# A nanobody against an NTF2 fold protein from Empedobacter

The target is an NTF2 fold domain-containing protein from Empedobacter, possibly a single domain of it. Its site combines a short, polar helical segment, a loop and the chain's C-terminus. The binder is a nanobody of 117 residues. Both the complexes and the binding outcomes described here come from computation, not measurement.

Target sequence: MNHIFLSLSFVFLLFNYSCGQDSKNRIALSKEAAEYQLKEVLANNKLHNIINSKDKIIKNQETLISVIEPILFDIYGKKNIEDQKPYGINDFGNYYVVNGTLDKNYIGGTFLIIIDKRNAQILKMTHGK

Starting nanobody: QVQLQESGGGLVEAGGSLRLSCLGSGLYSSLNYGGWFRQAPGKEREFVASINLKTGITNYADSVKGRFTISRDNAKNTVYLQMSSLKPEDTAVYYCAGRRYGEGNVWGQGTQVTVSS

Modelled complex:
Amino acid sequence: MNHIFLSLSFVFLLFNYSCGQDSKNRIALSKEAAEYQLKEVLANNKLHNIINSKDKIIKNQETLISVIEPILFDIYGKKNIEDQKPYGINDFGNYYVVNGTLDKNYIGGTFLIIIDKRNAQILKMTHGK
Amino acid sequence: QVQLQESGGGLVEAGGSLRLSCLGSGLYSSLNYGGWFRQAPGKEREFVASINLKTGITNYADSVKGRFTISRDNAKNTVYLQMSSLKPEDTAVYYCAGRRYGEGNVWGQGTQVTVSS
């Protein structure tokens, strides 16, 4: 009885401590070096949108949904956004325009999001009343 | 689990005013929206106004903008529709509605508004 409880507590403590141990055996960027990378980009607009990919980074609707839903769920609520399926999805080349839909008899608004496929820049994100 | 009861309907002359009330009971605080719909004889039920119960943001059908005002008193579990400059075309049964995300509307039983010329 007491031996089992001590074993469970010991496993829990080891799990918590092990989260940081792997960083010492990996090539990593220090916090100071990471801050330097950020400051360089912020100081020079010409360094924005440097993306090492020859294609659009949002390549299809599946990727689109996986990118936008976590943001929409967190800001507007998961149940609210799920009520607005099926989404309207319109492809305009370099851009997706996505809107929620809602039963005509339900009260509430729907979302609108416009996203650039090339760099995943959100150009507009709103929710109706 | 949420129940809605309208009051304040009646007969009014064109150009007049009425205030409708919608009293909620049960799990009213769980609602995200309150609102009003109306149905004239032989017509489909149509949207009139809504209010987001958490933010206070309002929405109106074009036919009532500038004449009707929706408001809320969350402490009293009540939504109001102040109707002004009433027209015979506003004659309908007015239904209070509420909605919680993940569910459809819950409805009141309706109150008659009749606008005479």
């Amino acid at each position: 009885m007491n031996h089992i409880f001590l074993s469970l507590s010991f496993v829990f403590l080891l799990f918590n401590y092990s989260c940081g141990q792997d960083s010492k055996n990996r090539i990593a960027l220090s916090k100071e070096a990471a801050e330097y990378q950020l400051k360089e980009v912020l100081a020079n607009n010409k360094l924005h949108n440097i993306i090492n990919s020859k294609d659009k980074i949002i390549k299809n609707q599946e990727t689109l949904i996986s990118v936008i839903e976590p943001i929409l769920f967190d800001i507007y609520g998961k149940k609210n956004i799920e009520d607005q399926k099926p989404y309207g999805i319109n492809d305009f080349g370099n851009y997706y325009v996505v809107n929620g839909t809602l039963d005509k008899n339900y009260i509430g608004g729907t979302f609108l999001i416009i996203i650039d496929k090339r760099n995943a820049q959100i150009l507009k994100m709103t929710h109706g009343k | 689990q949420v129940q809605l009861q309208e009051s304040g309907g009646g007969l009014v002359e064109a150009g007049g005013s009425l205030r409708l009330s919608c009293l909620g009971s049960g799990l009213y605080s769980s609602l995200n929206y309150g609102g009003w719909f109306r149905q004239a004889p032989g017509k489909e039920r149509e949207f009139v106004a809504s209010i987001n119960l958490k933010t206070g943001i309002t929405n109106y059908a074009d036919s009532v903008k500038g004449r009707f005002t929706i408001s809320r008193d969350n402490a009293k579990n009540t939504v109001y529709l102040q109707m002004s400059s009433l027209k015979p075309e506003d004659t309908a049964v007015y239904y209070c509605a509420g909605r919680r995300y993940g569910e459809g509307n819950v409805w009141g039983q309706g109150t008659q508004v009749t606008v005479s010329s």

Numbering runs sequentially along each chain, without an antibody scheme. On the target, the helical segment presents Lys79, Asn80 and Asp83, the loop runs from Leu102 to Gly109, and Lys129 ends the chain. Every replacement is made in the binder, and each candidate is compared with the working design, the best so far.

## CDR3 at the target helix

G102N makes predicted binding far weaker. The backbone of the binder's Gly102 hydrogen-bonds to target Asp83, whereas the asparagine variant cannot be placed reliably. This turn may need glycine's small size or conformational freedom.

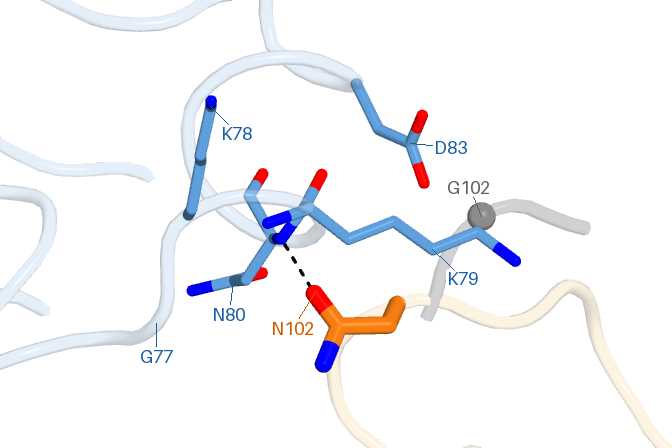
G102N near target Lys79, Asn80 and Asp83, with the old side chain gray, the new one orange and target residues blue. The close-ups each come from a single predicted structure, whose polar contacts are dashed; the text follows the consensus of the predictions, so the two can differ.

With Y101L, the modelled interface deteriorates. The binder's Tyr101 lies against target Lys79 and Asn80, but leucine keeps only Asn80, probably lacking the ring's reach. Binder Tyr33 also loses its hydrogen bond to the backbone of target Lys129.

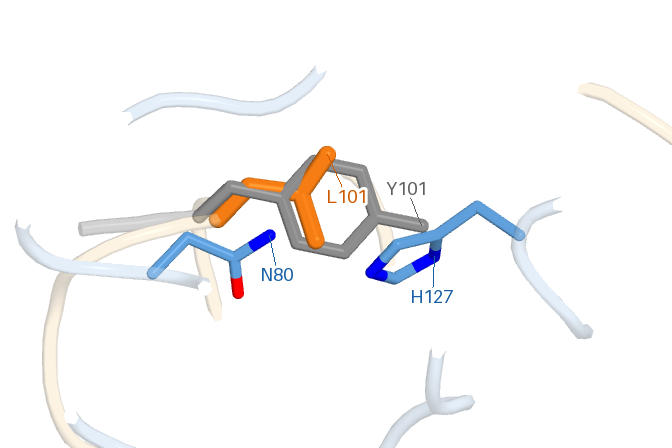
Y101L near target Asn80 and His127, with the old binder superimposed on the new pose.

E103T is superior by the score and enters the working design. Glutamate and threonine both merely graze target Asp83 and Tyr106, and binder Tyr33 loses contact with target Lys129, so the contacts do not explain the gain. Removing a negative charge near Asp83 may help.

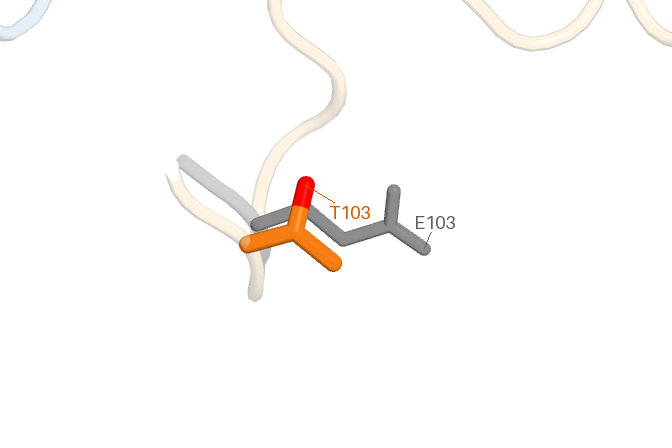
E103T, with no target residue close enough to draw.

## CDR2 at the target's C-terminus

T58L gives a poorer predicted binder. In this background, threonine and leucine alike only brush target Lys129, leaving the cause unclear.

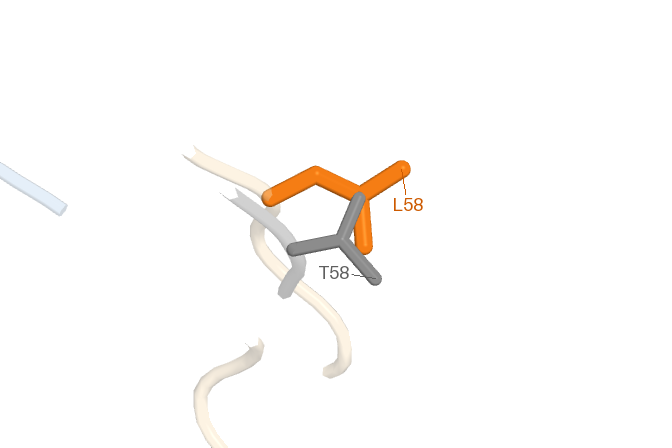
T58L, with no target residue in drawing range.

## CDR3 between helix and loop

Under Y101S, the modelled interaction gets much weaker. No dependable pose emerges, and serine is presumably too short to cover target Lys79 and Asn80 as the ring does.

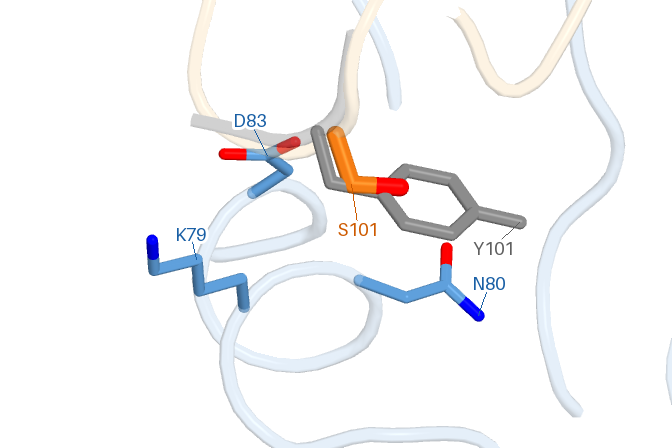
Y101S superimposed on the earlier pose, near target Lys79, Asn80 and Asp83.

R99Y is far inferior by the score. The binder's Arg99 forms a salt bridge with target Asp83, rests against Tyr106 and Ile107, and hydrogen-bonds to the Ile107 backbone. Tyrosine offers bulk without positive charge, which may be why its complex has no well-defined pose.

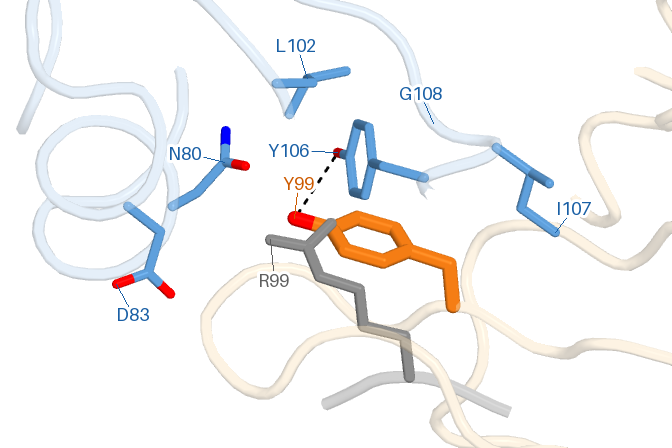
R99Y among target Asp83, Leu102, Tyr106 and Ile107.

N105Q strengthens predicted binding and is carried forward. Like the asparagine it replaces, the binder's Gln105 hydrogen-bonds to the backbone of target Asn105 and Ile107. Its extra methylene apparently lets it lean on target Tyr106 too, while binder Arg99 gains contact with target Leu102.

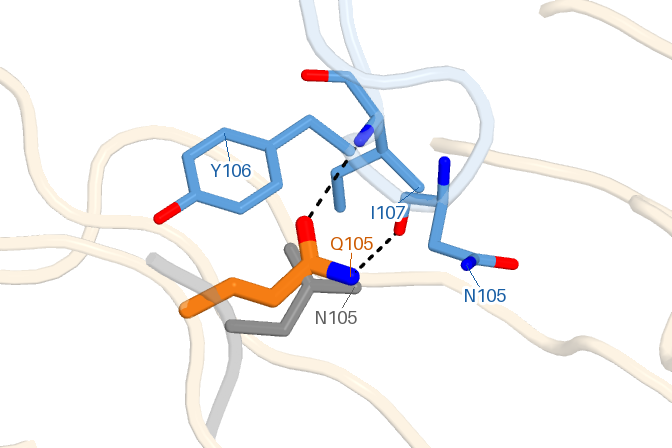
N105Q beside target Asn105, Tyr106 and Ile107.

G104P leaves the modelled interface about as good as before and is not kept. Proline, like glycine, only skims target Tyr106. Binder Gln105 gains a backbone hydrogen bond to that residue, without evident benefit.

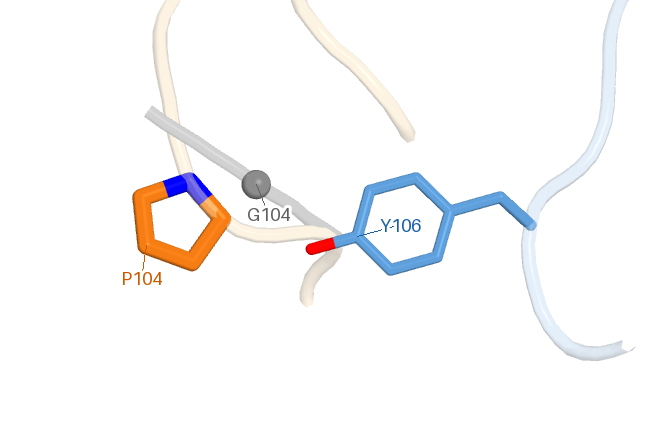
G104P beside target Tyr106.

Y101G is a far poorer predicted binder. Glycine loses target Lys79 and scarcely meets Asn80, and binder Arg99 gives up its hydrogen bond to the target's Ile107 backbone. Leucine, serine and glycine together suggest that the less side chain remains here, the more the interface suffers.

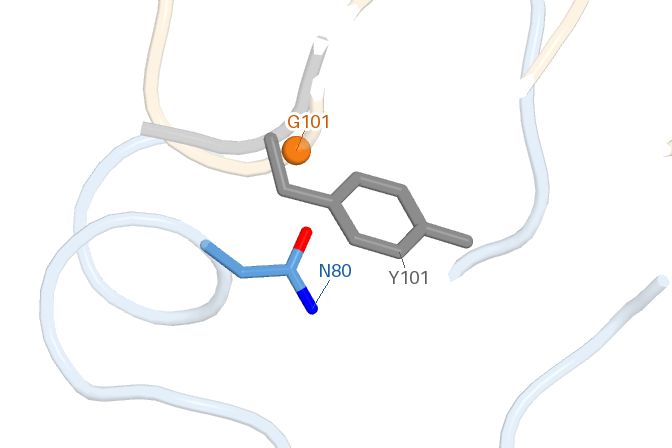
Y101G near target Asn80, with the old binder superimposed on the new pose.

With R99N, predicted binding is much weaker. The pose becomes uncertain, so arginine's links to target Asp83, Leu102, Tyr106 and Ile107 have no identifiable successors. Asparagine and tyrosine can both donate hydrogen bonds, which suggests that polarity cannot substitute for a long, positively charged side chain.

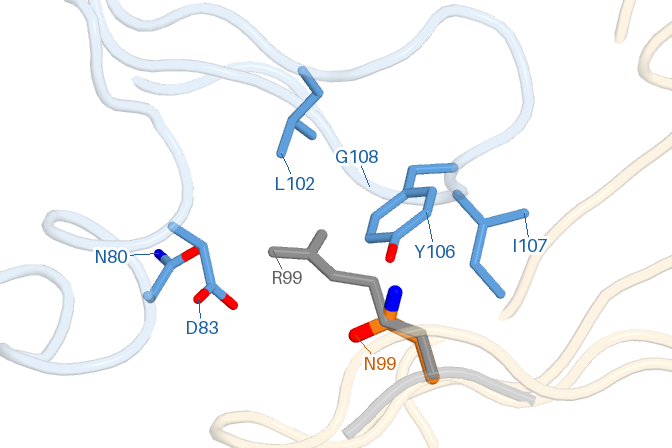
R99N superimposed on the earlier pose, among target Asp83, Leu102, Tyr106 and Ile107.

## CDR1 at the target loop

Y33H is inferior by the score. Histidine sits against target Ile107 and Gly108 just as tyrosine does, so no lost contact accounts for this. The smaller, more polar ring may cover that surface less well.

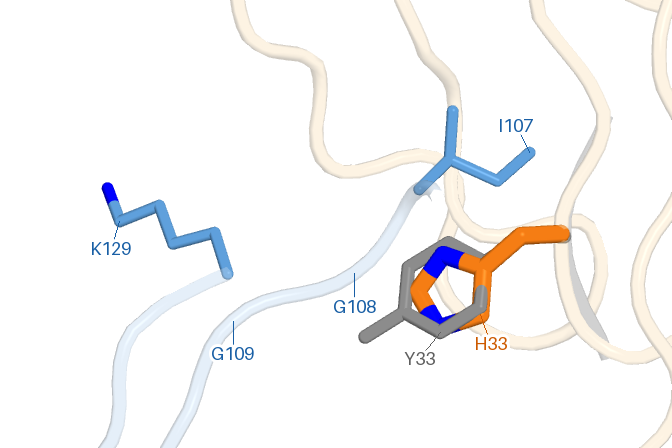
Y33H near target Ile107, Gly108, Gly109 and Lys129.

## The CDR3 turn

G102R weakens the modelled interaction. The backbone hydrogen bond to target Asp83 disappears, and the new arginine only grazes Asp74, Gly77 and Lys79. Binder Arg99 loses its salt bridge and its contact with target Tyr106, while binder Asn59 leaves target Lys129. New hydrogen bonds, from binder Tyr33 to the target's Gly109 and Gly128 backbone and from Arg99 to target Asn80, apparently do not compensate.

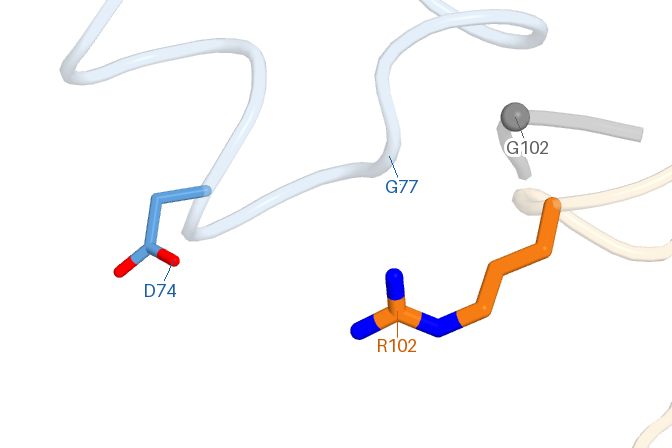
G102R near target Asp74 and Gly77, with the old binder superimposed on the new pose.

## CDR2 and the edge of CDR3

T58L, now tried with Gln105 in the binder, improves the modelled interface and joins the working design. Here Thr58 has a backbone hydrogen bond to target Lys129, which leucine exchanges for a glancing contact. Binder Tyr33 regains its hydrogen bond to the Lys129 backbone, and binder Gln105 settles against target Ile107 as binder Phe47, Ser50 and Arg99 stop packing there. Since the same replacement was unfavorable earlier, its effect seems indirect and dependent on background.

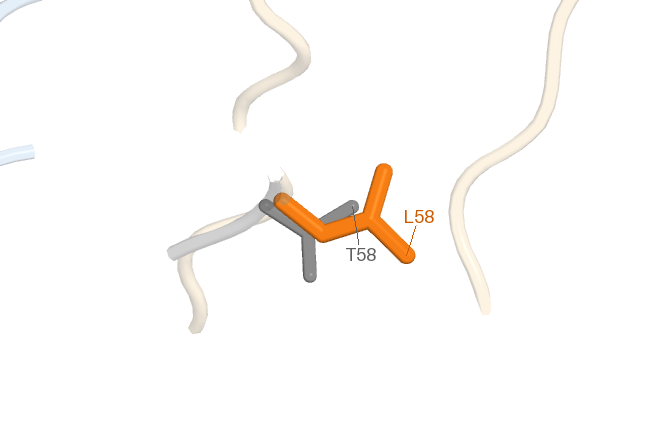
T58L in the Gln105 background, with no target residue near enough to show.

G104P on this working design leaves predicted binding essentially unchanged and is set aside. Contact with target Tyr106 stays marginal, and binder Gln105 again adds a backbone hydrogen bond to it. The position seems to tolerate rigidity without profiting from it.

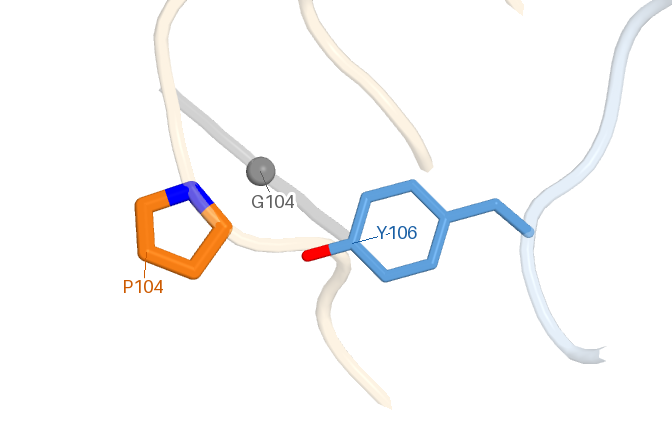
G104P next to target Tyr106.

## CDR1 and CDR3 around the target loop and helix

Under Y33Q, the modelled interface deteriorates sharply. The binder's Tyr33 covers target Ile107 and Gly108 and hydrogen-bonds to the Lys129 backbone, whereas glutamine yields no trustworthy pose. Its greater cost than histidine suggests that a flat ring matters here.

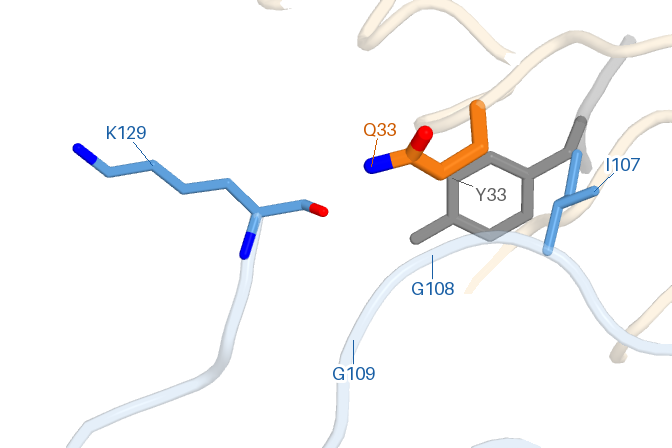
Y33Q near target Ile107, Gly108, Gly109 and Lys129.

G98S makes a much poorer predicted binder. The binder's Gly98 has no stable target contact, and serine only brushes target Ile107. The contacts explain little, though even a small side chain might crowd the base of CDR3 beside binder Arg99.

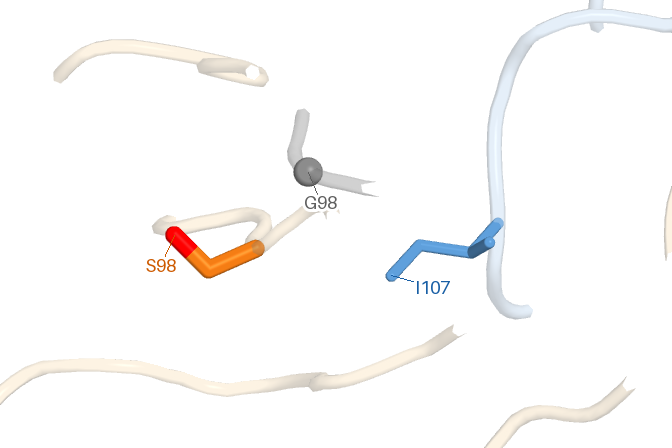
G98S near target Ile107.

G102N is inferior by the score in this background too. Asparagine forfeits the hydrogen bond to target Asp83 and skims Gly77 and Lys79. As with G102R, binder Arg99 loses target Asp83 and Tyr106, and binder Asn59 loses target Lys129. Binder Tyr33 gains hydrogen bonds to the target's Gly109 and Gly128 backbone, and binder Phe47 returns to target Ile107. The shared pattern suggests that a side chain here displaces CDR3.

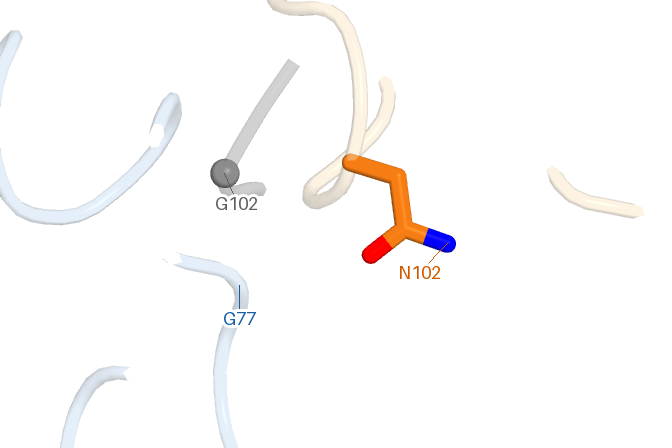
G102N near target Gly77, with the old binder superimposed on the new pose.

## What the site asks of a binder

The best design carries T58L+E103T+N105Q. It is a far better predicted binder than the starting nanobody, although its modelled interface is only moderately certain.

Final nanobody: QVQLQESGGGLVEAGGSLRLSCLGSGLYSSLNYGGWFRQAPGKEREFVASINLKTGILNYADSVKGRFTISRDNAKNTVYLQMSSLKPEDTAVYYCAGRRYGTGQVWGQGTQVTVSS

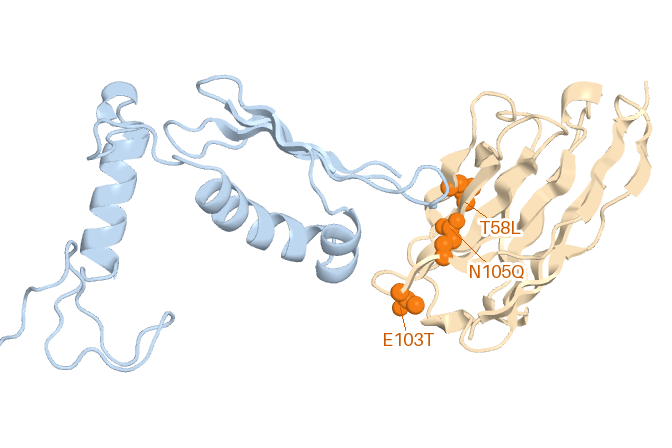
The final complex, with the target pale blue, the binder pale orange and side chains that differ from the start as orange spheres.

The predictions favor a binder that spans the target's helix and loop. At binder position 99, that means arginine, pairing with target Asp83 while reaching the loop. Tyrosine is preferred at 101, against target Lys79 and Asn80, and at 33, over target Ile107 and Gly108. Glutamine at 105 combines hydrogen bonds to the loop's backbone with packing against target Tyr106 and Ile107.

Around this core, binder Phe37 and Trp107 meet the loop, binder Glu44 pairs with target Lys104, and binder Ile57 and Asn59 flank target Lys129. These supporting positions remain untested. Threonine is favored over glutamate at binder position 103, proline at 104 makes little difference, and leucine at 58 helps only in the background containing Gln105.

The models argue against replacing the binder's Arg99 with a neutral residue, shrinking either of those tyrosines, or adding side chains at Gly98 and Gly102. They also show that extra hydrogen bonds need not strengthen predicted binding, particularly when the salt bridge to target Asp83 is lost in exchange.